# A nanobody against a periplasmic divalent cation tolerance protein

The surface covered by this nanobody consisted of two helical stretches and their neighbouring loops, mixing charged and polar side chains with alanines, a leucine and a phenylalanine. It belonged to a periplasmic divalent cation tolerance protein from Actinomycetes. All structures and outcomes here were computed, and none was tested experimentally.

Target sequence: MSGQLATLGSAIRSERDDVTDEHVVVISTTDSAESAAELAKAIVDARLAACVQVSSPIRSVYRWDGVVQDDQEWQLWIKSARDRLDELTAFIKANHSYDTPEVVALPIVGGNPDYLKWITDETRG

Starting nanobody: QVQLVESGGALVQPGGSLRLSCAASGFTVSEAISRWYRQAPGKEREWVAGMLRVGGYTSYEDSVKGRFTISRDDARNTVYLQMNSLKPEDTAVYYCNVYRGSSYWGQGTQVTVSS

A model of the two together, with the target as the first chain:
Amino acid sequence: MSGQLATLGSAIRSERDDVTDEHVVVISTTDSAESAAELAKAIVDARLAACVQVSSPIRSVYRWDGVVQDDQEWQLWIKSARDRLDELTAFIKANHSYDTPEVVALPIVGGNPDYLKWITDETRG
Amino acid sequence: QVQLVESGGALVQPGGSLRLSCAASGFTVSEAISRWYRQAPGKEREWVAGMLRVGGYTSYEDSVKGRFTISRDDARNTVYLQMNSLKPEDTAVYYCNVYRGSSYWGQGTQVTVSS
């Protein structure tokens, strides 16, 4: 049929509306157990995640300024809604012990619907 | 260059209150994570309270929650610990710590809670 309705082709389709039910795990690292605990509590208090799990110490090997480093760190595994990711990322950057913190989001492709709903409900505000 | 000076430690009766101060120079406290630690005789230093840089987010060790309050006065470049309902087990040397990339420590101030 006709392209006379080409003006309908300019209708705004927001892909962000399609992500309201999507969930993410955000991974960050800190240089101490205290920093991990402080950041984890603050993220949940701000309702930017339903849950933050803090690891036992890990060994991190990486190159920085041309030198291979071998450090002890603590991981945060942050369960949140996709639509909170930008604000969560900004929050972590502002309050992290590192100037260039690891903040990496992985999509949750599925799981227990009750758990996923809980993540959504705890991140509404 | 960076210097943290704690003050306000004293001998106080159980149930009393104290406010510790940590005055910073050579460093801006609002740009760092602020913390208080304490060390009782014969024990390891333990974390007591922390305050993040932005938003006024605080956290506390369980035994002091509801009794102690960390705060910051950016104009005076000073971190505080308000300690209420003090107990003998709160007896320790209290240390101020600020952290952003590097950790800086004060000299400590003695708090003694006894009748």

Numbering runs sequentially along each chain, without an antibody scheme. Each step mutated the best design so far, called the parent, and was compared with it.

## 1. V54F and R100N

The binder's V54, in CDR2, hydrogen-bonded through its backbone to target N95, while R100 in CDR3 formed a salt bridge with target D99. Introducing V54F and R100N gave a design that ranked worse. F54 kept the backbone bond and lay against A94 and N95, but N100 only grazed S97. The extra packing may not have repaid the lost charge pair, though neither mutation was tested alone.

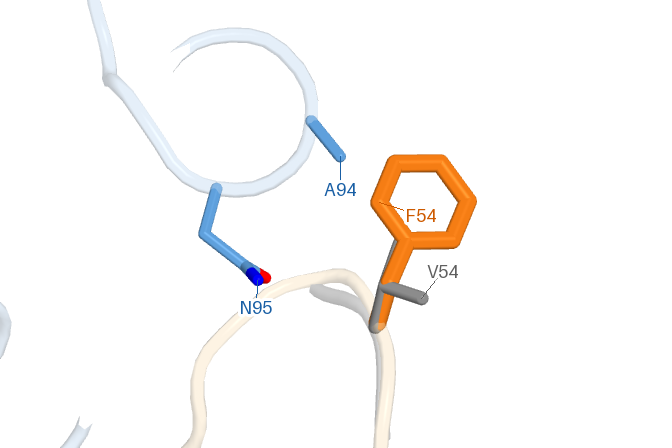
V54F beside target A94 and N95, with the old side chain gray, the new one orange and target residues blue. The close-ups each come from a single predicted structure, whose polar contacts are dashed; the text goes by what most predictions agree on, which may be fewer bonds.

## 2. I33S

I33 in CDR1 rested against target S97. Replacing it with serine was predicted to weaken binding. S33 merely brushed N95. Binder L52 and Y99 gained contacts with target E38, but R53 lost hydrogen bonds to the target backbone at K93 and H96, and Y99 lost its bond to D31. Isoleucine's bulk probably helped seat the surrounding loops.

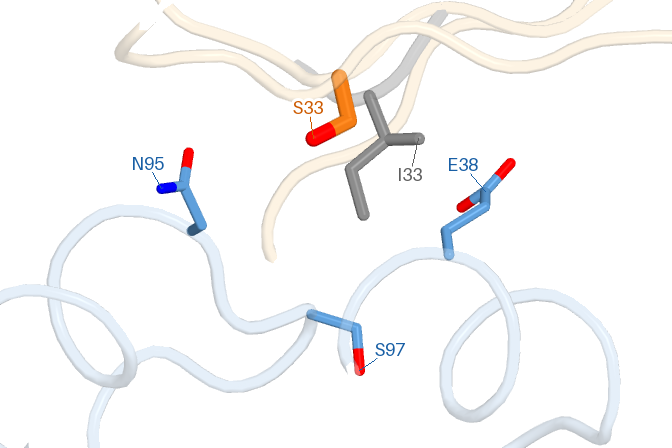
I33S with target E38, N95 and S97.

## 3. V54Y and R100D

V54Y and R100D returned to the binder residues that bonded to target N95 and D99. This pair ranked far worse. Y54 touched A94 and kept the backbone bond, D100 hardly reached S97, and binder R53 lost its bond to K93. Swapping a positive charge for a negative one near target D99 plausibly hurt, although the tyrosine could have shared the blame.

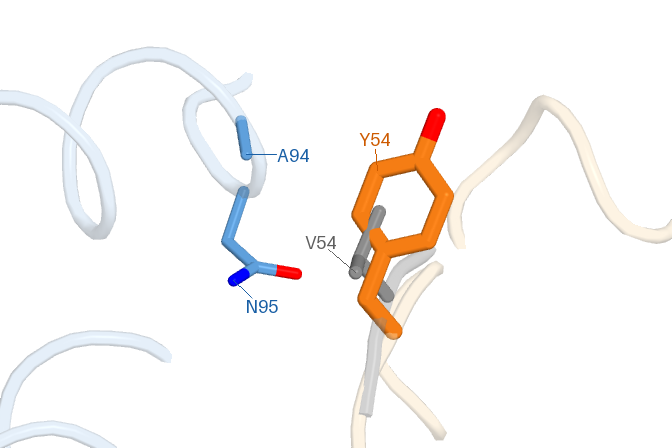
V54Y with target A94 and N95.

## 4. R35D and L52K

Binder R35 hydrogen-bonded to target S35 and formed a salt bridge with E38, and L52 lay against target L39 and N95. Together, R35D and L52K were predicted to be severely damaging. No reliable binding geometry emerged. An aspartate facing E38 and a lysine beside the nonpolar L39 both looked unsuitable, but their effects could not be separated.

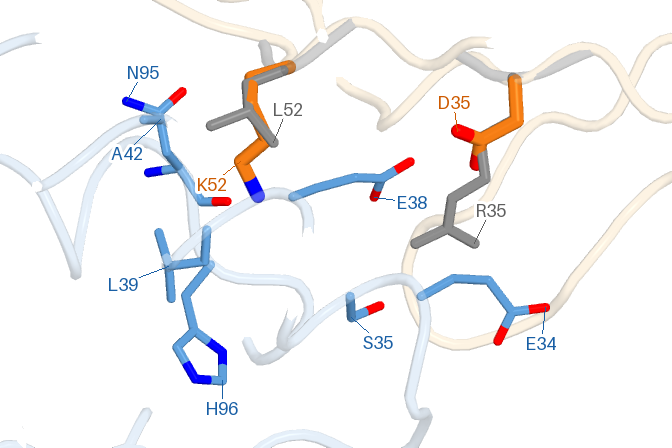
R35D and L52K, overlaid on the parent's pose, with target residues including S35, E38, L39 and N95.

## 5. Y99L

Y99 in CDR3 hydrogen-bonded to target D31 and pressed against both D31 and S97. Y99L was predicted to be advantageous, and it became the parent. Leucine kept only the S97 contact. Elsewhere, binder L52 and S59 settled against target E38, and S59 eased away from K41. The contacts did not clearly explain the gain; perhaps the ring had been too bulky here.

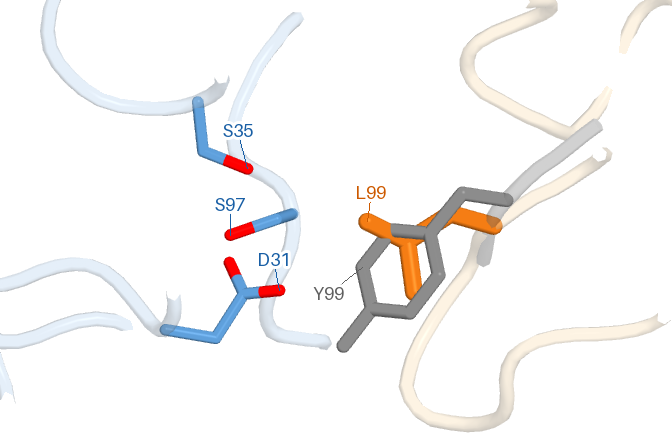
Y99L with target D31, S35 and S97.

## 6. R100K and S102T

In this parent, binder R100 only skimmed target S97 and D99, and S102 had no lasting contact. R100K with S102T was predicted to be tolerated, with essentially no change, so the parent stayed. Neither new residue engaged the target consistently, as might be expected of conservative mutations at the interface's edge.

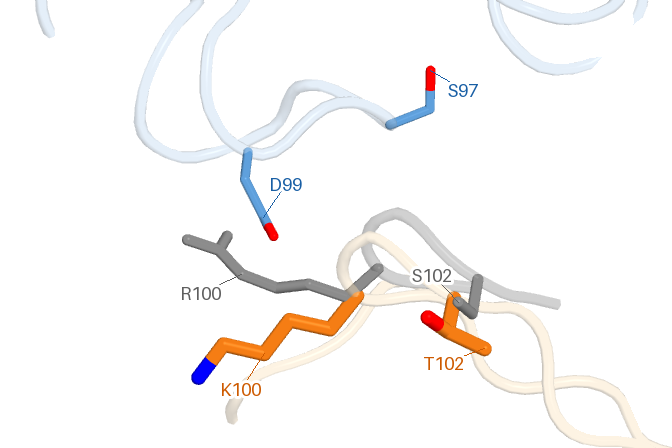
R100K and S102T with target S97 and D99.

## 7. R53L

R53 in CDR2 lay against target A94 and hydrogen-bonded to its backbone, while its own backbone bonded to N95. With leucine in its place, the design ranked far worse. The complex could no longer be placed with confidence. Arginine can donate hydrogen bonds to the carbonyls exposed at a helix end, which leucine's side chain cannot, and that anchor was probably important.

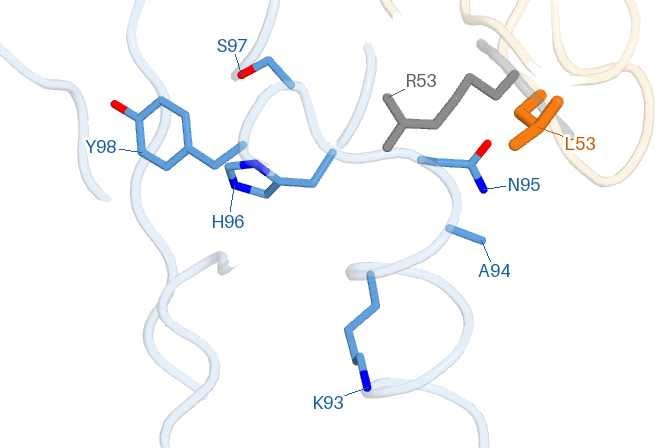
R53L with the target stretch from K93 to Y98.

## 8. L52V

Binder L52 now touched target E38, L39 and N95. Shortening it to valine left the ranking about the same, and the parent was kept. V52 retained only the N95 contact, suggesting that the reach to E38 and L39 was dispensable.

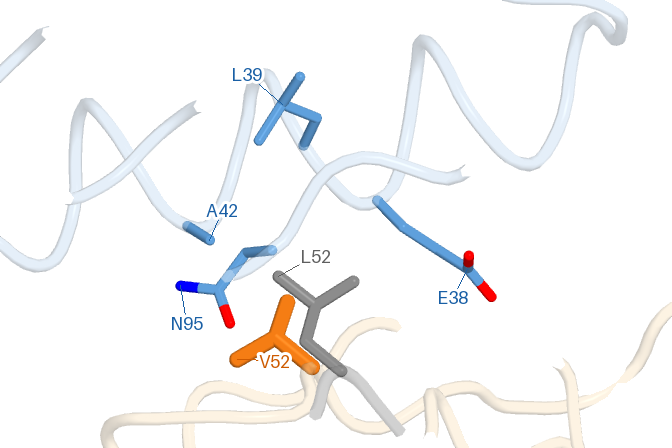
L52V with target E38, L39, A42 and N95.

## 9. V54S and L99Y

V54S changed the residue whose backbone bonded to target N95, and L99Y restored tyrosine where leucine had touched S97. Binding was predicted to weaken greatly. S54 added a hydrogen bond to N95, and Y99 regained D31 while still touching S97, but binder R53 lost its backbone bond to N95. The reversal undid the mutation from step 5, which likely accounted for some of the drop; serine's share remained uncertain.

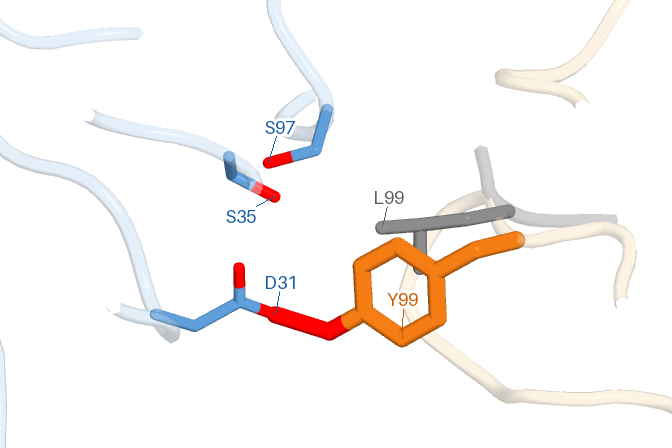
L99Y with target D31, S35 and S97.

## 10. L99Q and S103E

In CDR3, L99 rested on target S97, and S103 had no persistent partner. The design carrying L99Q and S103E ranked better and became the parent. Q99 gave up the S97 contact and hydrogen-bonded to D31, while E103 stayed clear of the target. Glutamine may have supplied tyrosine's hydrogen bond without its bulk, though an indirect contribution from E103 could not be excluded.

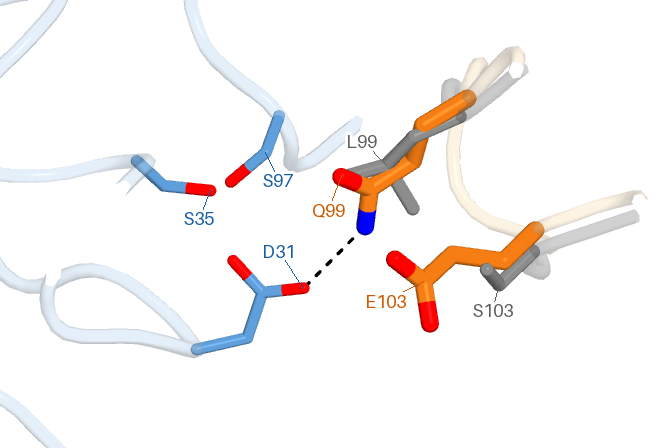
L99Q and S103E with target D31, S35 and S97.

## 11. S59F

S59 in CDR2 made only glancing contact with target E38 and K41. S59F was predicted to be highly damaging. The ring lay across E38, K41 and A42, but in the binder's framework Y37 lost its hold on target E34 and W47 stopped packing against E38. The larger side chain seemed to wedge the framework away from the helix.

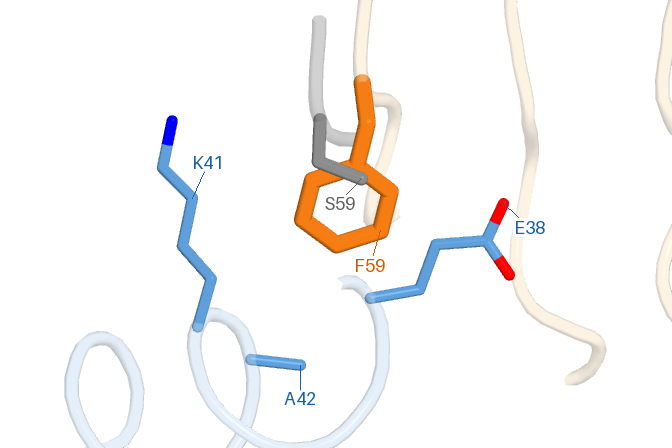
S59F with target E38, K41 and A42.

## 12. G50R and Y57W

Binder G50 scarcely touched target E38, whereas Y57 covered A42, D45, A46 and F91. Combining G50R with Y57W produced a far worse ranking. No dependable pose was found. Both mutations added bulk, so crowding was a plausible cause, but either could have been responsible.

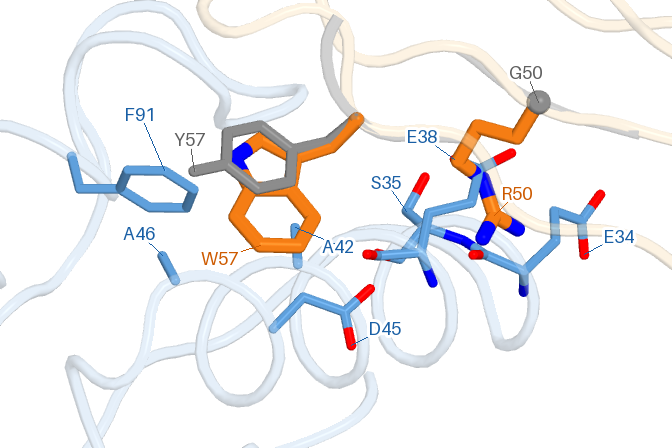
G50R and Y57W, overlaid on the parent's pose, with target residues including E38, A42, D45, A46 and F91.

## 13. I33V and S59T

I33V removed a carbon from the binder residue resting on target S97, and S59T added one to the residue just reaching E38 and K41. These small mutations were predicted to weaken binding sharply. V33 still touched S97, T59 pressed on E38, and binder R100 regained its salt bridge with D99. However, binder T58 lost its backbone bond to K41. Extra bulk at 59 may again have disturbed the fit, although I33V might also have contributed.

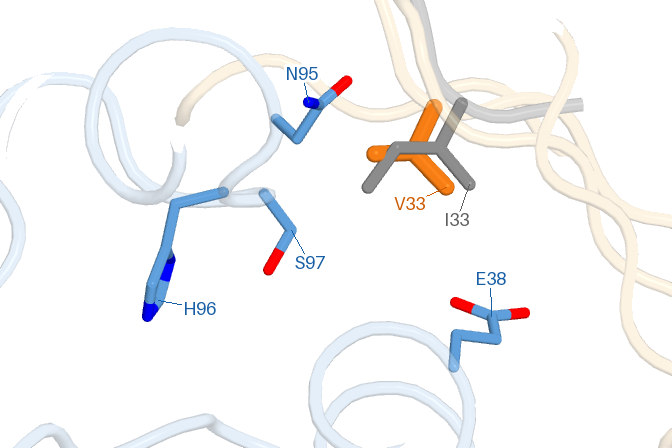
I33V with target E38, N95, H96 and S97.

## 14. Y57S

The ring of binder Y57 spanned target A42, D45, A46 and F91. Cut back to serine, the design ranked far worse. S57 made only faint contact with A42. A small polar group apparently could not replace a broad ring over this largely nonpolar patch.

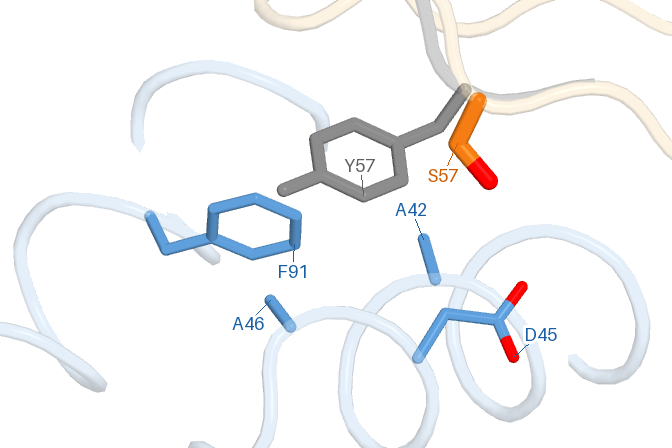
Y57S with target A42, D45, A46 and F91.

## 15. R53H and R100N

Binder R53 bonded to target A94 and N95, while R100 lightly touched S97 and D99. R53H with R100N was predicted to be very damaging. H53 kept the hydrogen bonds but no longer packed against A94, and N100 barely reached D99. Arginine's length at 53 may have mattered, as may the loss of positive charge at both positions near an acidic surface.

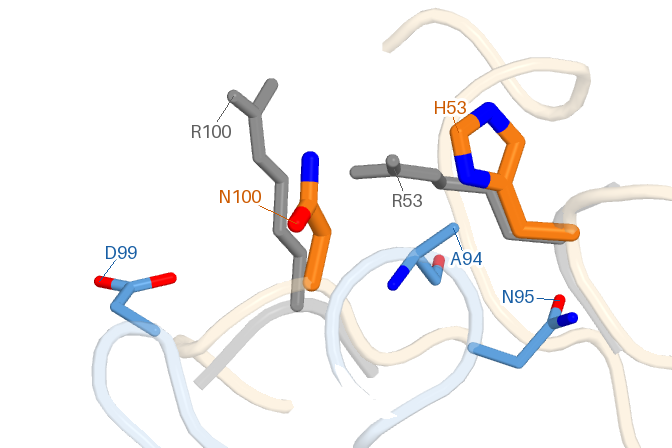
R53H and R100N with target A94, N95 and D99.

## 16. L52I

In the current parent, binder L52 contacted target L39 and N95. Its isomer, introduced by L52I, ranked worse. I52 left L39 and touched E38, A42, F91 and N95, so broader contact brought no benefit. Since valine had been tolerated, branching near the backbone was unlikely to be the whole problem, and the contacts gave no clear explanation.

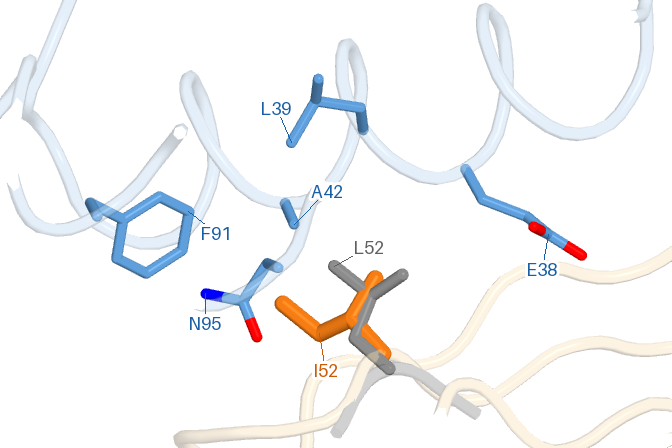
L52I with target E38, L39, A42, F91 and N95.

## 17. Y57D

Y57D put a carboxylate in place of the binder ring covering target A42, D45, A46 and F91. The prediction was for much weaker binding. D57 retained contact with A42 but sat close to the like-charged D45, and binder L52 lost touch with L39. Repulsion probably compounded the loss of the ring.

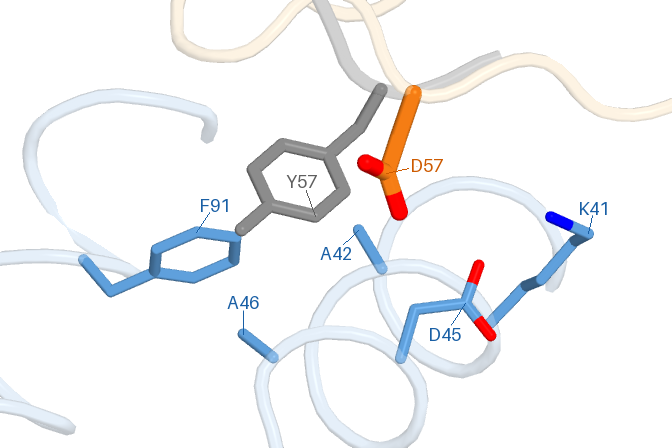
Y57D with target K41, A42, D45, A46 and F91.

## What this target wants from a binder

The best design came from step 10 and differed from the start by Y99Q and S103E. It ranked far better than the starting nanobody, and its interface was predicted with confidence.

Final nanobody: QVQLVESGGALVQPGGSLRLSCAASGFTVSEAISRWYRQAPGKEREWVAGMLRVGGYTSYEDSVKGRFTISRDDARNTVYLQMNSLKPEDTAVYYCNVQRGSEYWGQGTQVTVSS

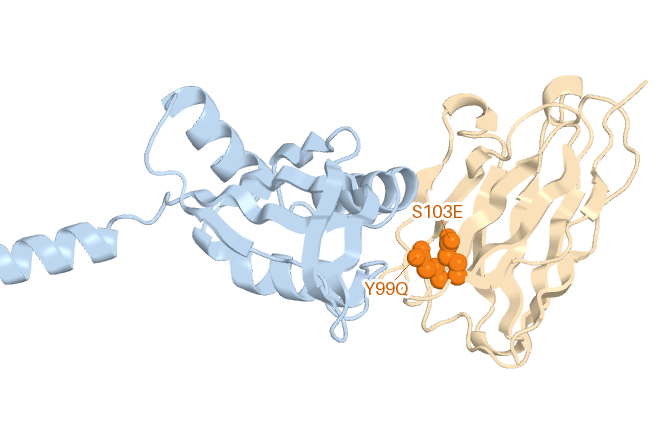
The final complex, with the target pale blue, the binder pale orange and the side chains that differ from the start as orange spheres.

The predictions favored an interface built largely on CDR2: tyrosine at 57 over the target's A42, A46 and F91 patch, arginine at 53 bonding to the A94 backbone, and leucine, or equally valine, at 52. Binder R35, Y37 and W47 offered charge and hydrogen bonds to target E34, S35 and E38, though none was mutated alone. Isoleucine at 33 supported target S97, and glutamine at 99, tested alongside E103, reached D31. Valine at 54 and a positive side chain at 100 were never bettered, on evidence from paired mutations only.

The predictions argued against enlarging the binder's S59, shrinking I33 or Y57, putting isoleucine at 52, and placing acidic groups opposite the target's carboxylates. Added contacts generally did not pay when they came with the loss of existing hydrogen bonds to the target's helices.